Q: The target is gamma-glutamylcyclotransferase from Turicibacter: MLTHQENELPIFVYGTLMLGERNYIDILHENLEHHEAASVKGELYYYRKEDYPALADGIHTVKGQLFYVKNLDKVLPPLDVIEGYIAPNHPENMYDRKILDVKTASGEIKKAYAYVINPRLIELEPNEFSLMETRCWKTFKG

The starting minibinder is: MSRFERILSRLERFPDYTYEPYEFRFDGRKIYVIIVYDPDGDRFAIIFDENRSDYRVEFYPPQQ

Co-folded model of the target and the binder:
């Protein structure tokens, strides 16, 4: 696969934006052309005050979905607002939008955007985060 | 703090964006509209019902 521009990358989703989960954002989900099961190296926390998962850096396997999205230049700005991504490496980012290596079910590695929790939030509010040992939002939900 | 207040708090940290928040009550439901103006002159609205998880996004002016 050739990556022409960063605005053509898929988005890795691992929480409430996944298909079948509670959050629907029309600009994202109505521009979805294709999706597939995927995973990344990381860690997954439950963020209590938001009632959703937070992806963090780590060495474990976190399960999610790759979203192949048209019109990414229209999709990302509203997502960035909703996720609290201000700018690259901004200290007040709630989430950082990073490009990660994502593994598909076939074993192929693809570059994708993902929103990764700013570790400062975990450091400032450690009682708001609990480790999700399954690293999978779908099996965690009560 | 409500989801509306949390989103506004996030927007306050965007130095080059401005926004106009609106709250409407319609048929017993609260509908929030946040019009966001990016620094390039484009604008979009984030629209949601307080009691639902869905978001709608509309761009202004509409694409041709």
């Amino acid at each position: 696969m050739l990556t022409h521009q960063e605005n053509e990358l898929p988005i890795f989703v691992y929480g409430t934006l996944m298909l079948g989960e509670r959050n629907y954002i029309d600009i994202l989900h109505e521009n979805l052309e294709h999706h597939e099961a995927a995973s990344v190296k990381g860690e997954l926390y439950y963020y209590r005050k938001e009632d959703y998962p937070a992806l963090a850096d780590g060495i474990h396997t976190v399960k999610g979905q790759l979203f192949y999205v048209k019109n990414l230049d229209k999709v990302l700005p509203p997502l960035d607002v909703i996720e609290g991504y201000i700018a690259p490496n901004h200290p007040e980012n709630m989430y950082d939008r990073k490009i990660l290596d994502v593994k598909t079910a076939s074993g192929e590695i693809k570059k994708a955007y993902a929103y990764v929790i700013n570790p400062r939030l975990i450091e400032l509010e450690p009682n708001e985060f609990s480790l999700m040992e399954t690293r999978c939002w779908k099996t965690f939900k009560g | 703090m409500s989801r509306f207040e949390r989103i506004l708090s996030r927007l306050e940290r965007f130095p080059d964006y401005t926004y106009e928040p609106y709250e409407f009550r319609f048929d017993g439901r609260k509908i929030y509209v946040i019009i966001v103006y990016d620094p390039d002159g484009d604008r979009f609205a984030i629209i949601f019902d307080e009691n639902r998880s869905d978001y709608r996004v509309e761009f202004y002016p509409p694409q041709q």

A: None of the binders here has been made or tested, so all structures and binding effects are predictions.

Q: The opening round tries P15D, V57N and Q63Y. Binder Val57 rests on target Ile27 and Pro78 and hydrogen-bonds through its backbone to Asp26; the others only graze the target. Do these swaps weaken binding?

A: No, predicted binding is about unchanged. The binder docks differently: its Asp15 and Asn57 lack steady contacts, while Tyr63 hydrogen-bonds to target Thr16, Leu17 and Glu83, perhaps compensating. The starting design remains the current lead.

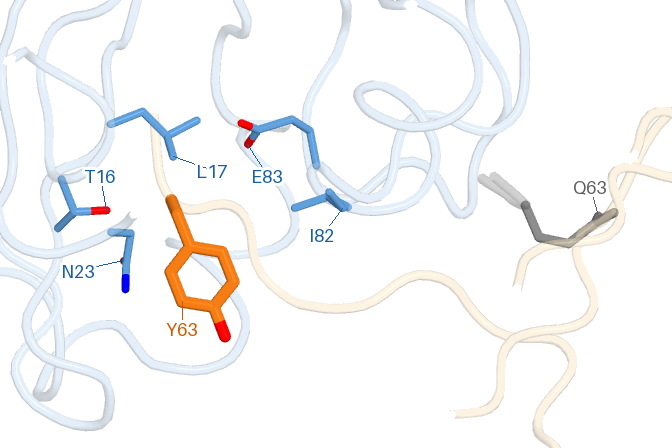
Q63Y near target Thr16, Leu17, Asn23, Ile82 and Glu83, with the old binder overlaid on the new pose, the old side chain gray, the new orange and target residues blue. Dashes in these pictures mark polar contacts in a single prediction; the text counts only contacts that most of the models share.

Q: What's the binding outcome of R6N, V57F and Q63Y? Binder Arg6 forms a salt bridge with target Glu50.

A: A predicted reduction. No reliable pose emerges, so contacts cannot say which swap is responsible.

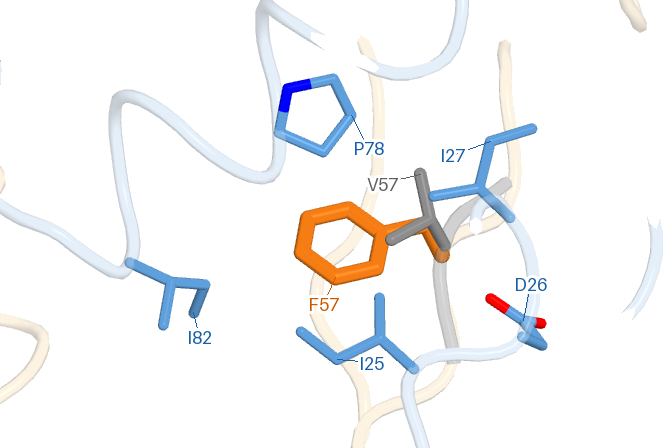
V57F beside target Ile25, Asp26, Ile27, Pro78 and Ile82.

Q: How does a variant with D49K, S53R and Q63E stack up against the current lead? Of these binder positions, only Ser53 makes real contact, with target Arg22 and Asn23.

A: Roughly level, as modelled. The pose changes and none of the new residues holds a steady contact, leaving the tie unexplained. The swaps are dropped.

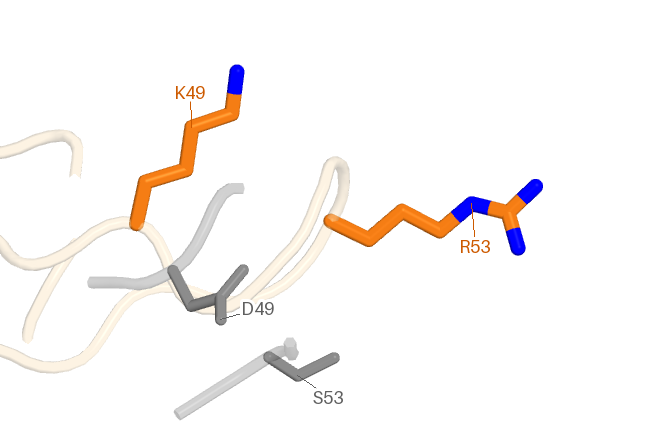
S53R and D49K, with the old binder overlaid on the new pose.

Q: Binder Ile46, on a strand, lies against target Val81. Is I46Y tolerated without loss of affinity?

A: No, predicted affinity falls, and the pose is uncertain. Tyrosine may be too bulky or polar for this hydrophobic spot on the target helix.

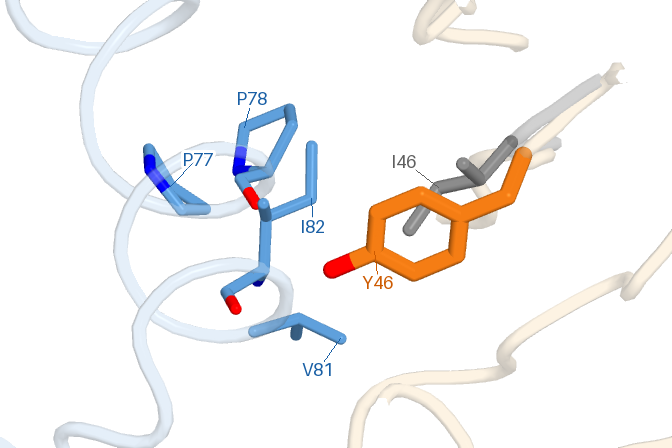
I46Y overlaid on the earlier pose, near target Pro77, Pro78, Val81 and Ile82.

Q: How would you describe the impact of F14I, Y17I, F44L and F59A? Binder Phe14 and Tyr17 cover target Val81, while binder Phe44 and Phe59 meet target Pro78.

A: Negative, by prediction, with no dependable pose. Removing these aromatic rings together probably thins the hydrophobic cover over the target helix.

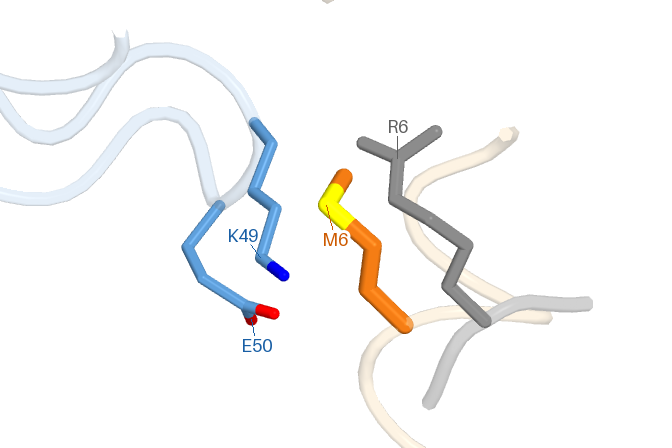
R6M beside target Lys49 and Glu50.

Q: That skips a round, the one that comes just before those aromatic swaps: R6M, D54E and V57T. Binder Arg6 pairs with target Glu50, Asp54 touches target Tyr24, and Val57 meets target Asp26, Ile27 and Pro78. What is their impact?

A: Negligible, by prediction. In a different pose, binder Met6 touches target Glu50 without a salt bridge, and binder Glu54 and Thr57 lose steady contact. The contacts don't explain the tie, and neither set of swaps is kept.

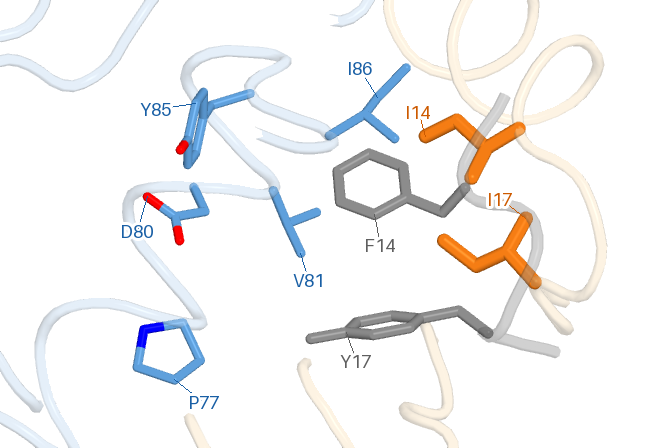
F14I and Y17I beside target Pro77, Asp80, Val81, Tyr85 and Ile86.

Q: Do I7M, F14I, F44L and D54Y weaken binding? Binder Ile7 grazes target Val81, Phe14 covers target Val81, Tyr85 and Ile86, Phe44 meets target Pro77 and Pro78, and Asp54 touches target Tyr24.

A: Yes, binding is predicted to weaken, with no clear pose. F14I and F44L have appeared together in a loss before, which casts suspicion on them without isolating either.

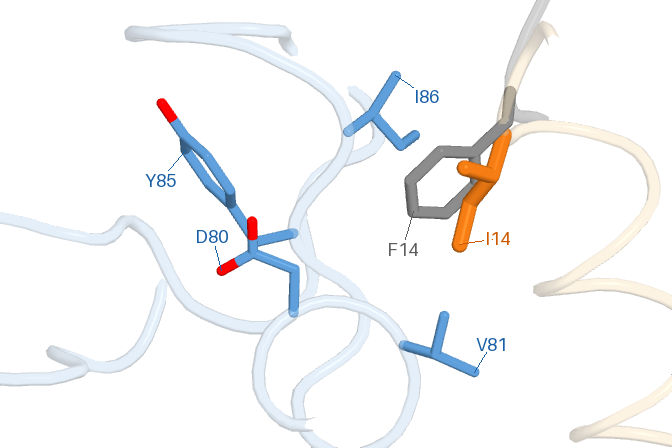
F14I beside target Asp80, Val81, Tyr85 and Ile86.

Q: What's the binding outcome of I46E, again replacing the binder isoleucine against target Val81?

A: A large predicted reduction, without a trustworthy pose. Burying a charge is costly, and with tyrosine also losing, this position seems to suit a compact hydrophobic side chain.

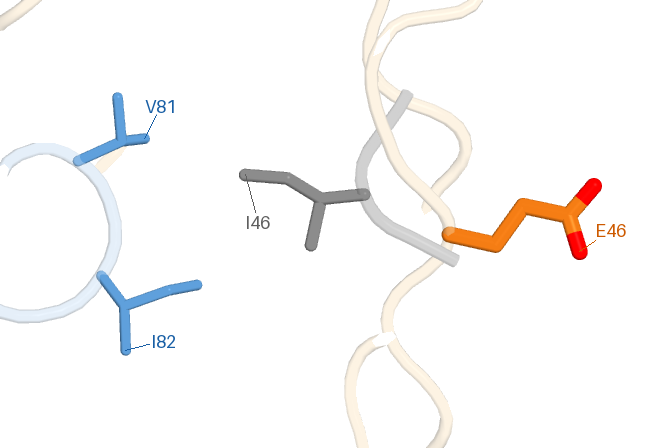
I46E beside target Val81 and Ile82.

Q: Arg10, on the binder's helix, pairs with target Glu50, hydrogen-bonds to the Ile82 backbone and touches Gly84 and Met94. How does R10F stack up against the current lead?

A: Far ahead in predicted binding, so it becomes the current lead. Binder Phe10 lies on target Gly84, Tyr85 and Ile86. The pose shifts, bringing binder Arg3 onto target Tyr52 and Ile7 onto target Ile82. Glycine leaves the backbone exposed, which plausibly suits a flat ring better than a flexible, charged chain.

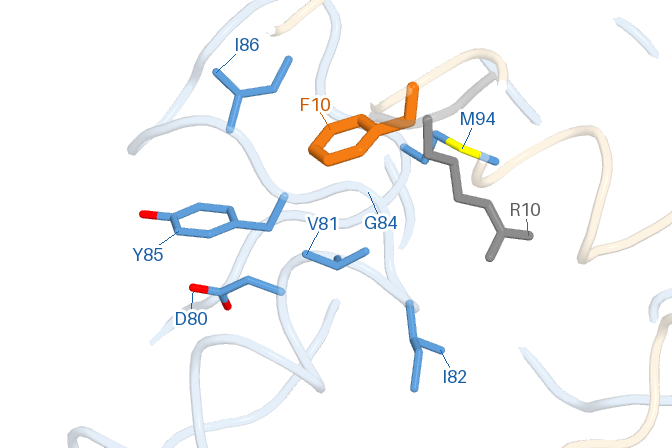
R10F among target Asp80, Val81, Ile82, Gly84, Tyr85, Ile86 and Met94.

Q: Are F14M, D38M and S53R tolerated? Binder Phe14 now touches target Ile86 and Glu92, Asp38 skims target Pro77, and Ser53 hydrogen-bonds to target Glu50.

A: Yes, and predicted affinity even improves, so all carry forward. Binder Met14 stays on target Ile86, Met38 settles on target Pro77, and Arg53 touches target Glu50, though near the like-charged Arg22. A nonpolar partner for the proline may help, but no swap is isolated.

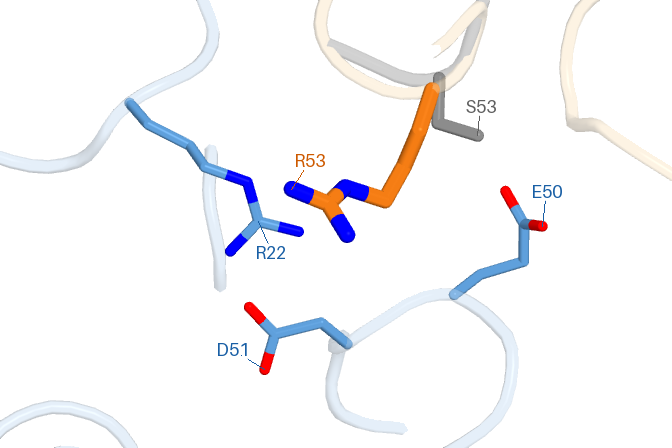
S53R beside target Arg22, Glu50 and Asp51.

Q: How would you describe the impact of S2F, M38E, D54L and E58D? Binder Met38 covers target Pro77 and Asp54 forms a salt bridge with target Arg22; the others make only glancing contact.

A: Strongly negative, as computed. Binder Phe2 reaches target Lys49 and Leu54 meets target Asn23, but the salt bridge goes. Binder Glu38 hardly reaches the proline, and Asp58 sits near the similarly negative target Asp26. Lost packing and poorer charge matching probably add up.

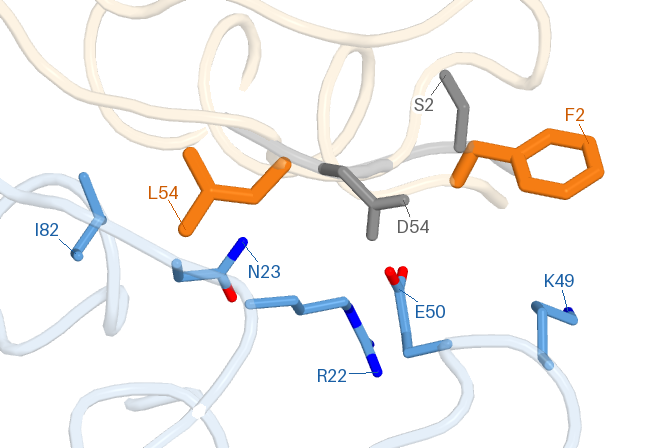
D54L and S2F with target Arg22, Asn23, Lys49, Glu50 and Ile82.

Q: Do L11F, Y17S, Y55F and F59G weaken binding? Binder Leu11 and Tyr17 touch target Val81, Tyr55 nestles among target Leu17, Asn23, Ile25 and Ile82, and Phe59 covers target Ile27, Lys74 and Pro78.

A: Yes, predicted binding is much weaker. Binder Phe11 and Phe55 preserve their positions' contacts, whereas Ser17 loses touch and Gly59 keeps only a backbone hydrogen bond. Those missing rings are the likelier cause.

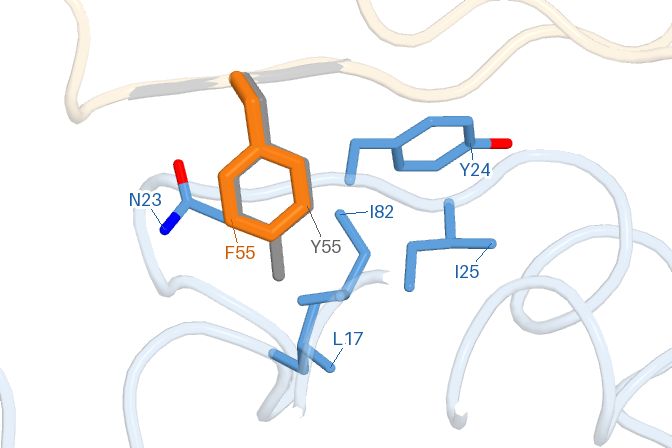
Y55F among target Leu17, Asn23, Tyr24, Ile25 and Ile82.

Q: What's the outcome of M1Y, D40H, D54N and Y55A? Binder Met1 is peripheral, Asp40 and Asp54 pair with target Lys74 and Arg22, and binder Tyr55 fills that same pocket.

A: A large reduction in modelled binding. Both salt bridges go, although binder Asn54 still hydrogen-bonds to target Arg22. Binder Ala55 keeps the backbone bonds but loses the side-chain packing, probably an important part of the cost.

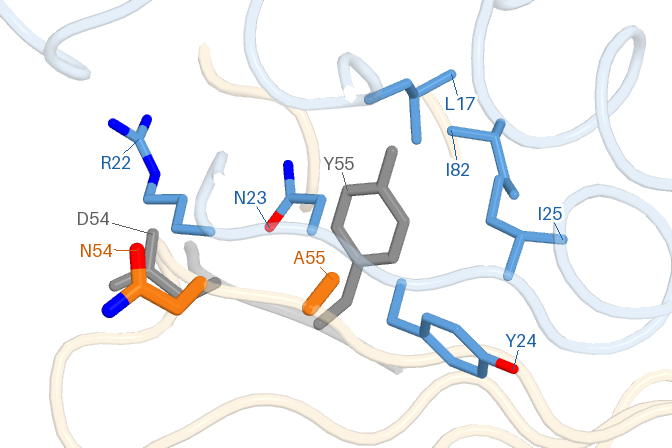
Y55A and D54N with target Leu17, Arg22, Asn23, Tyr24, Ile25 and Ile82.

Q: How do R3P, I7V, F59Y and P62A compare with the current lead? Binder Arg3 contacts target Glu50 and Tyr52, Ile7 touches target Ile82, and Phe59 covers target Ile27, Lys74 and Pro78. Binder Pro62 has no steady partner.

A: They come out ahead in predicted binding and are all kept. Binder Tyr59 retains the ring's contacts, Pro3 touches target Glu50, Val7 loosens and Ala62 stays free. Elsewhere, binder Arg6 regains its salt bridge to target Glu50, and Phe10 reaches target Met94. A better-seated helix may explain the gain, though no single swap earns the credit.

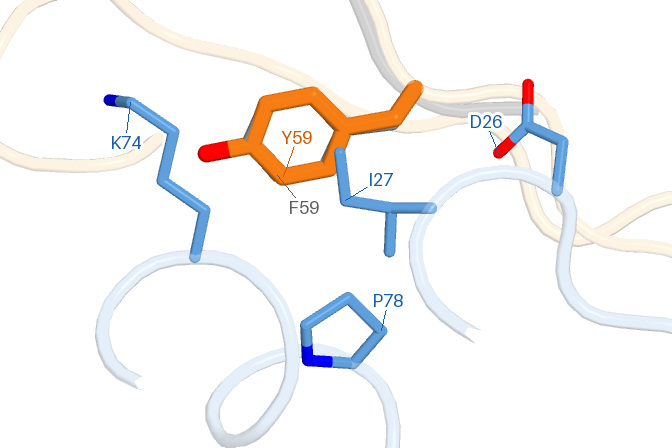
F59Y beside target Asp26, Ile27, Lys74 and Pro78.

Q: Binder Asp40, in a loop, now only brushes target Lys74. Is D40L tolerated?

A: Yes, with predicted affinity about unchanged. Binder Leu40 finds no steady partner, suggesting the position matters little here. The current lead stands.

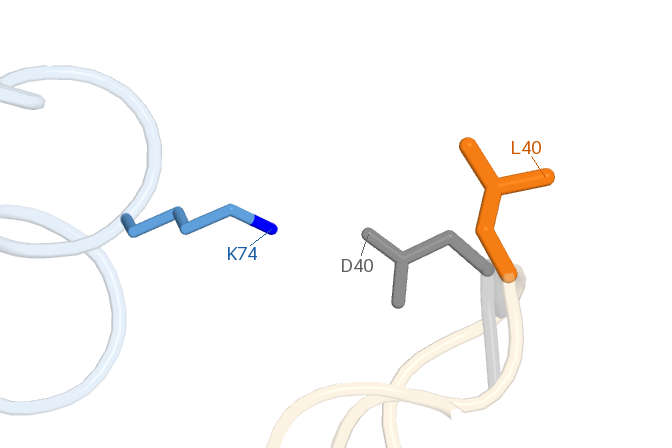
D40L near target Lys74.

Q: Binder Phe44 sits on target Pro77, Pro78 and Val81. How would you describe the impact of F44P?

A: Negative, the prediction says. Binder Pro44 just grazes target Pro78, and binder Arg6 loses its salt bridge. Proline offers less surface and, lacking a backbone NH, may also disturb the strand.

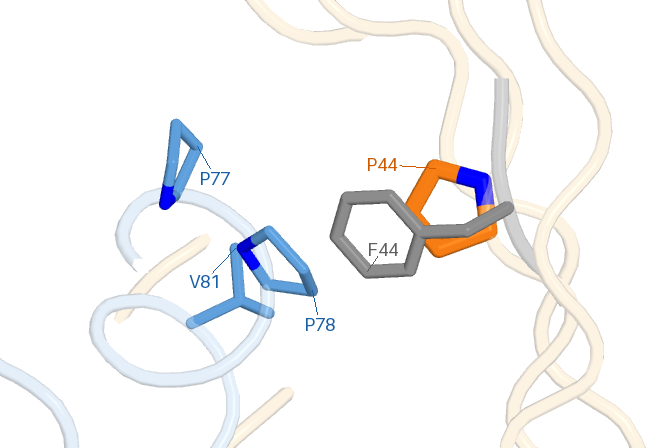
F44P beside target Pro77, Pro78 and Val81.

Q: Binder Met14 touches target Val81, Gly84 and Ile86. Does M14Y weaken binding?

A: No, computed binding is about the same. Binder Tyr14 keeps similar packing and hydrogen-bonds to the backbone of target Asp80 and Tyr85. Those bonds may merely replace bonds to water. The methionine stays.

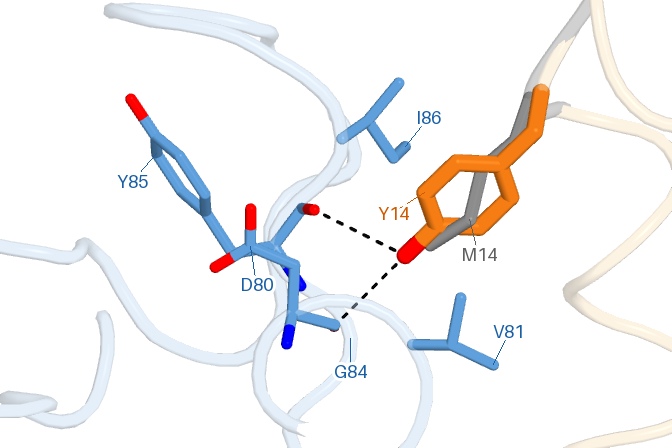
M14Y among target Asp80, Val81, Gly84, Tyr85 and Ile86.

Q: What's the outcome of M14L, D54Y and Y55H? They replace that methionine, the partner of target Arg22, and the ring against target Leu17, Asn23, Ile25 and Ile82.

A: A large predicted reduction. Binder Leu14 loses contact, and His55 keeps only a backbone bond to target Asn23. Binder Tyr54 reaches target Ile82, which apparently cannot make up for the lost packing and salt bridge.

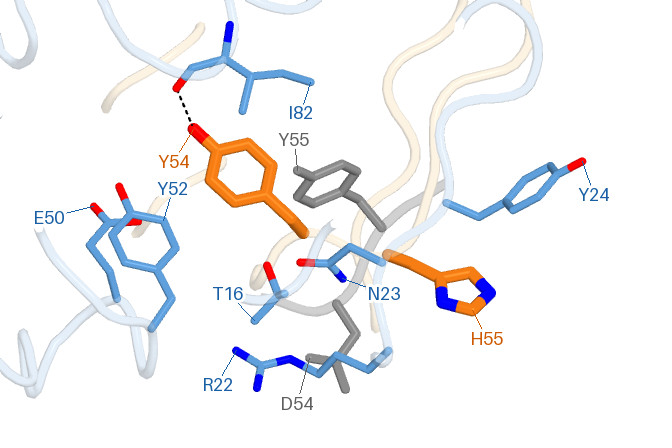
Y55H and D54Y with target Thr16, Arg22, Asn23, Tyr24, Glu50, Tyr52 and Ile82.

Q: How do P3F, F44A and R56Y stack up? Binder Pro3 touches target Glu50, Phe44 covers the target helix, and Arg56 skims target Tyr24.

A: Behind the current lead in predicted binding. Binder Phe3 meets target Ile82 and Tyr56 meets target Tyr24, but binder Ala44 loses contact and Arg6 loses its salt bridge. As with F44P, the missing ring is a likely contributor.

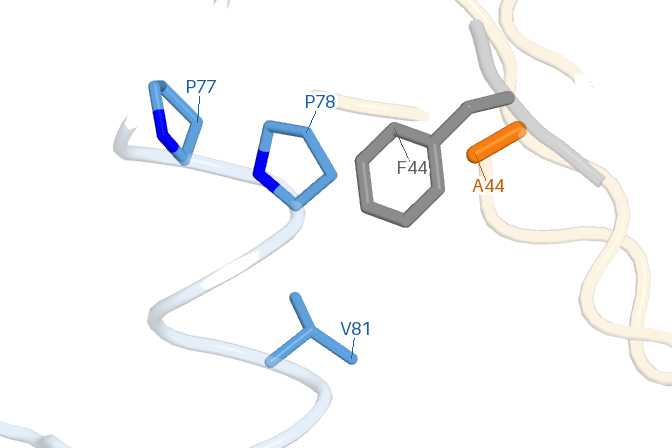
F44A beside target Pro77, Pro78 and Val81.

Q: Which design is best overall?

A: The one carrying R3P, I7V, R10F, F14M, D38M, S53R, F59Y and P62A, predicted to bind far better than the start: MSPFERVLSFLERMPDYTYEPYEFRFDGRKIYVIIVYMPDGDRFAIIFDENRRDYRVEYYPAQQ

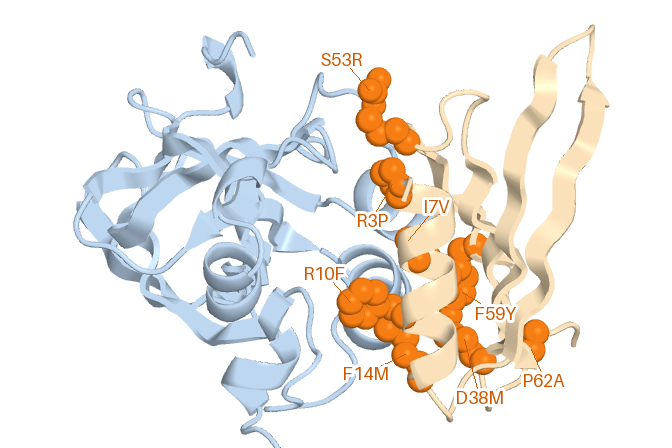
The final complex, with the target pale blue, the binder pale orange and side chains changed from the start as orange spheres.

Q: What does this target want from a binder?

A: The predictions favor hydrophobic cover over the target's Pro77 to Ile82 helix and the loop after it. The clearest single-swap evidence supports binder Phe10 over target Gly84 and Ile86, binder Phe44 over the prolines, and a compact nonpolar residue at binder position 46. Binder Leu11, Tyr17 and Met38 extend that cover, and position 14 accepts methionine or tyrosine.

They also favor a binder strand hydrogen-bonded along target Asn23 to Asp26, with large rings at binder positions 55 and 59, though that evidence comes from combined swaps. At the edges, binder Arg6 and Asp54 complement target Glu50 and Arg22.

The predictions argue against glutamate or tyrosine at binder position 46, against shrinking the rings at 44, 55 and 59, and, less certainly, against acidic residues close to target Pro77 or Asp26.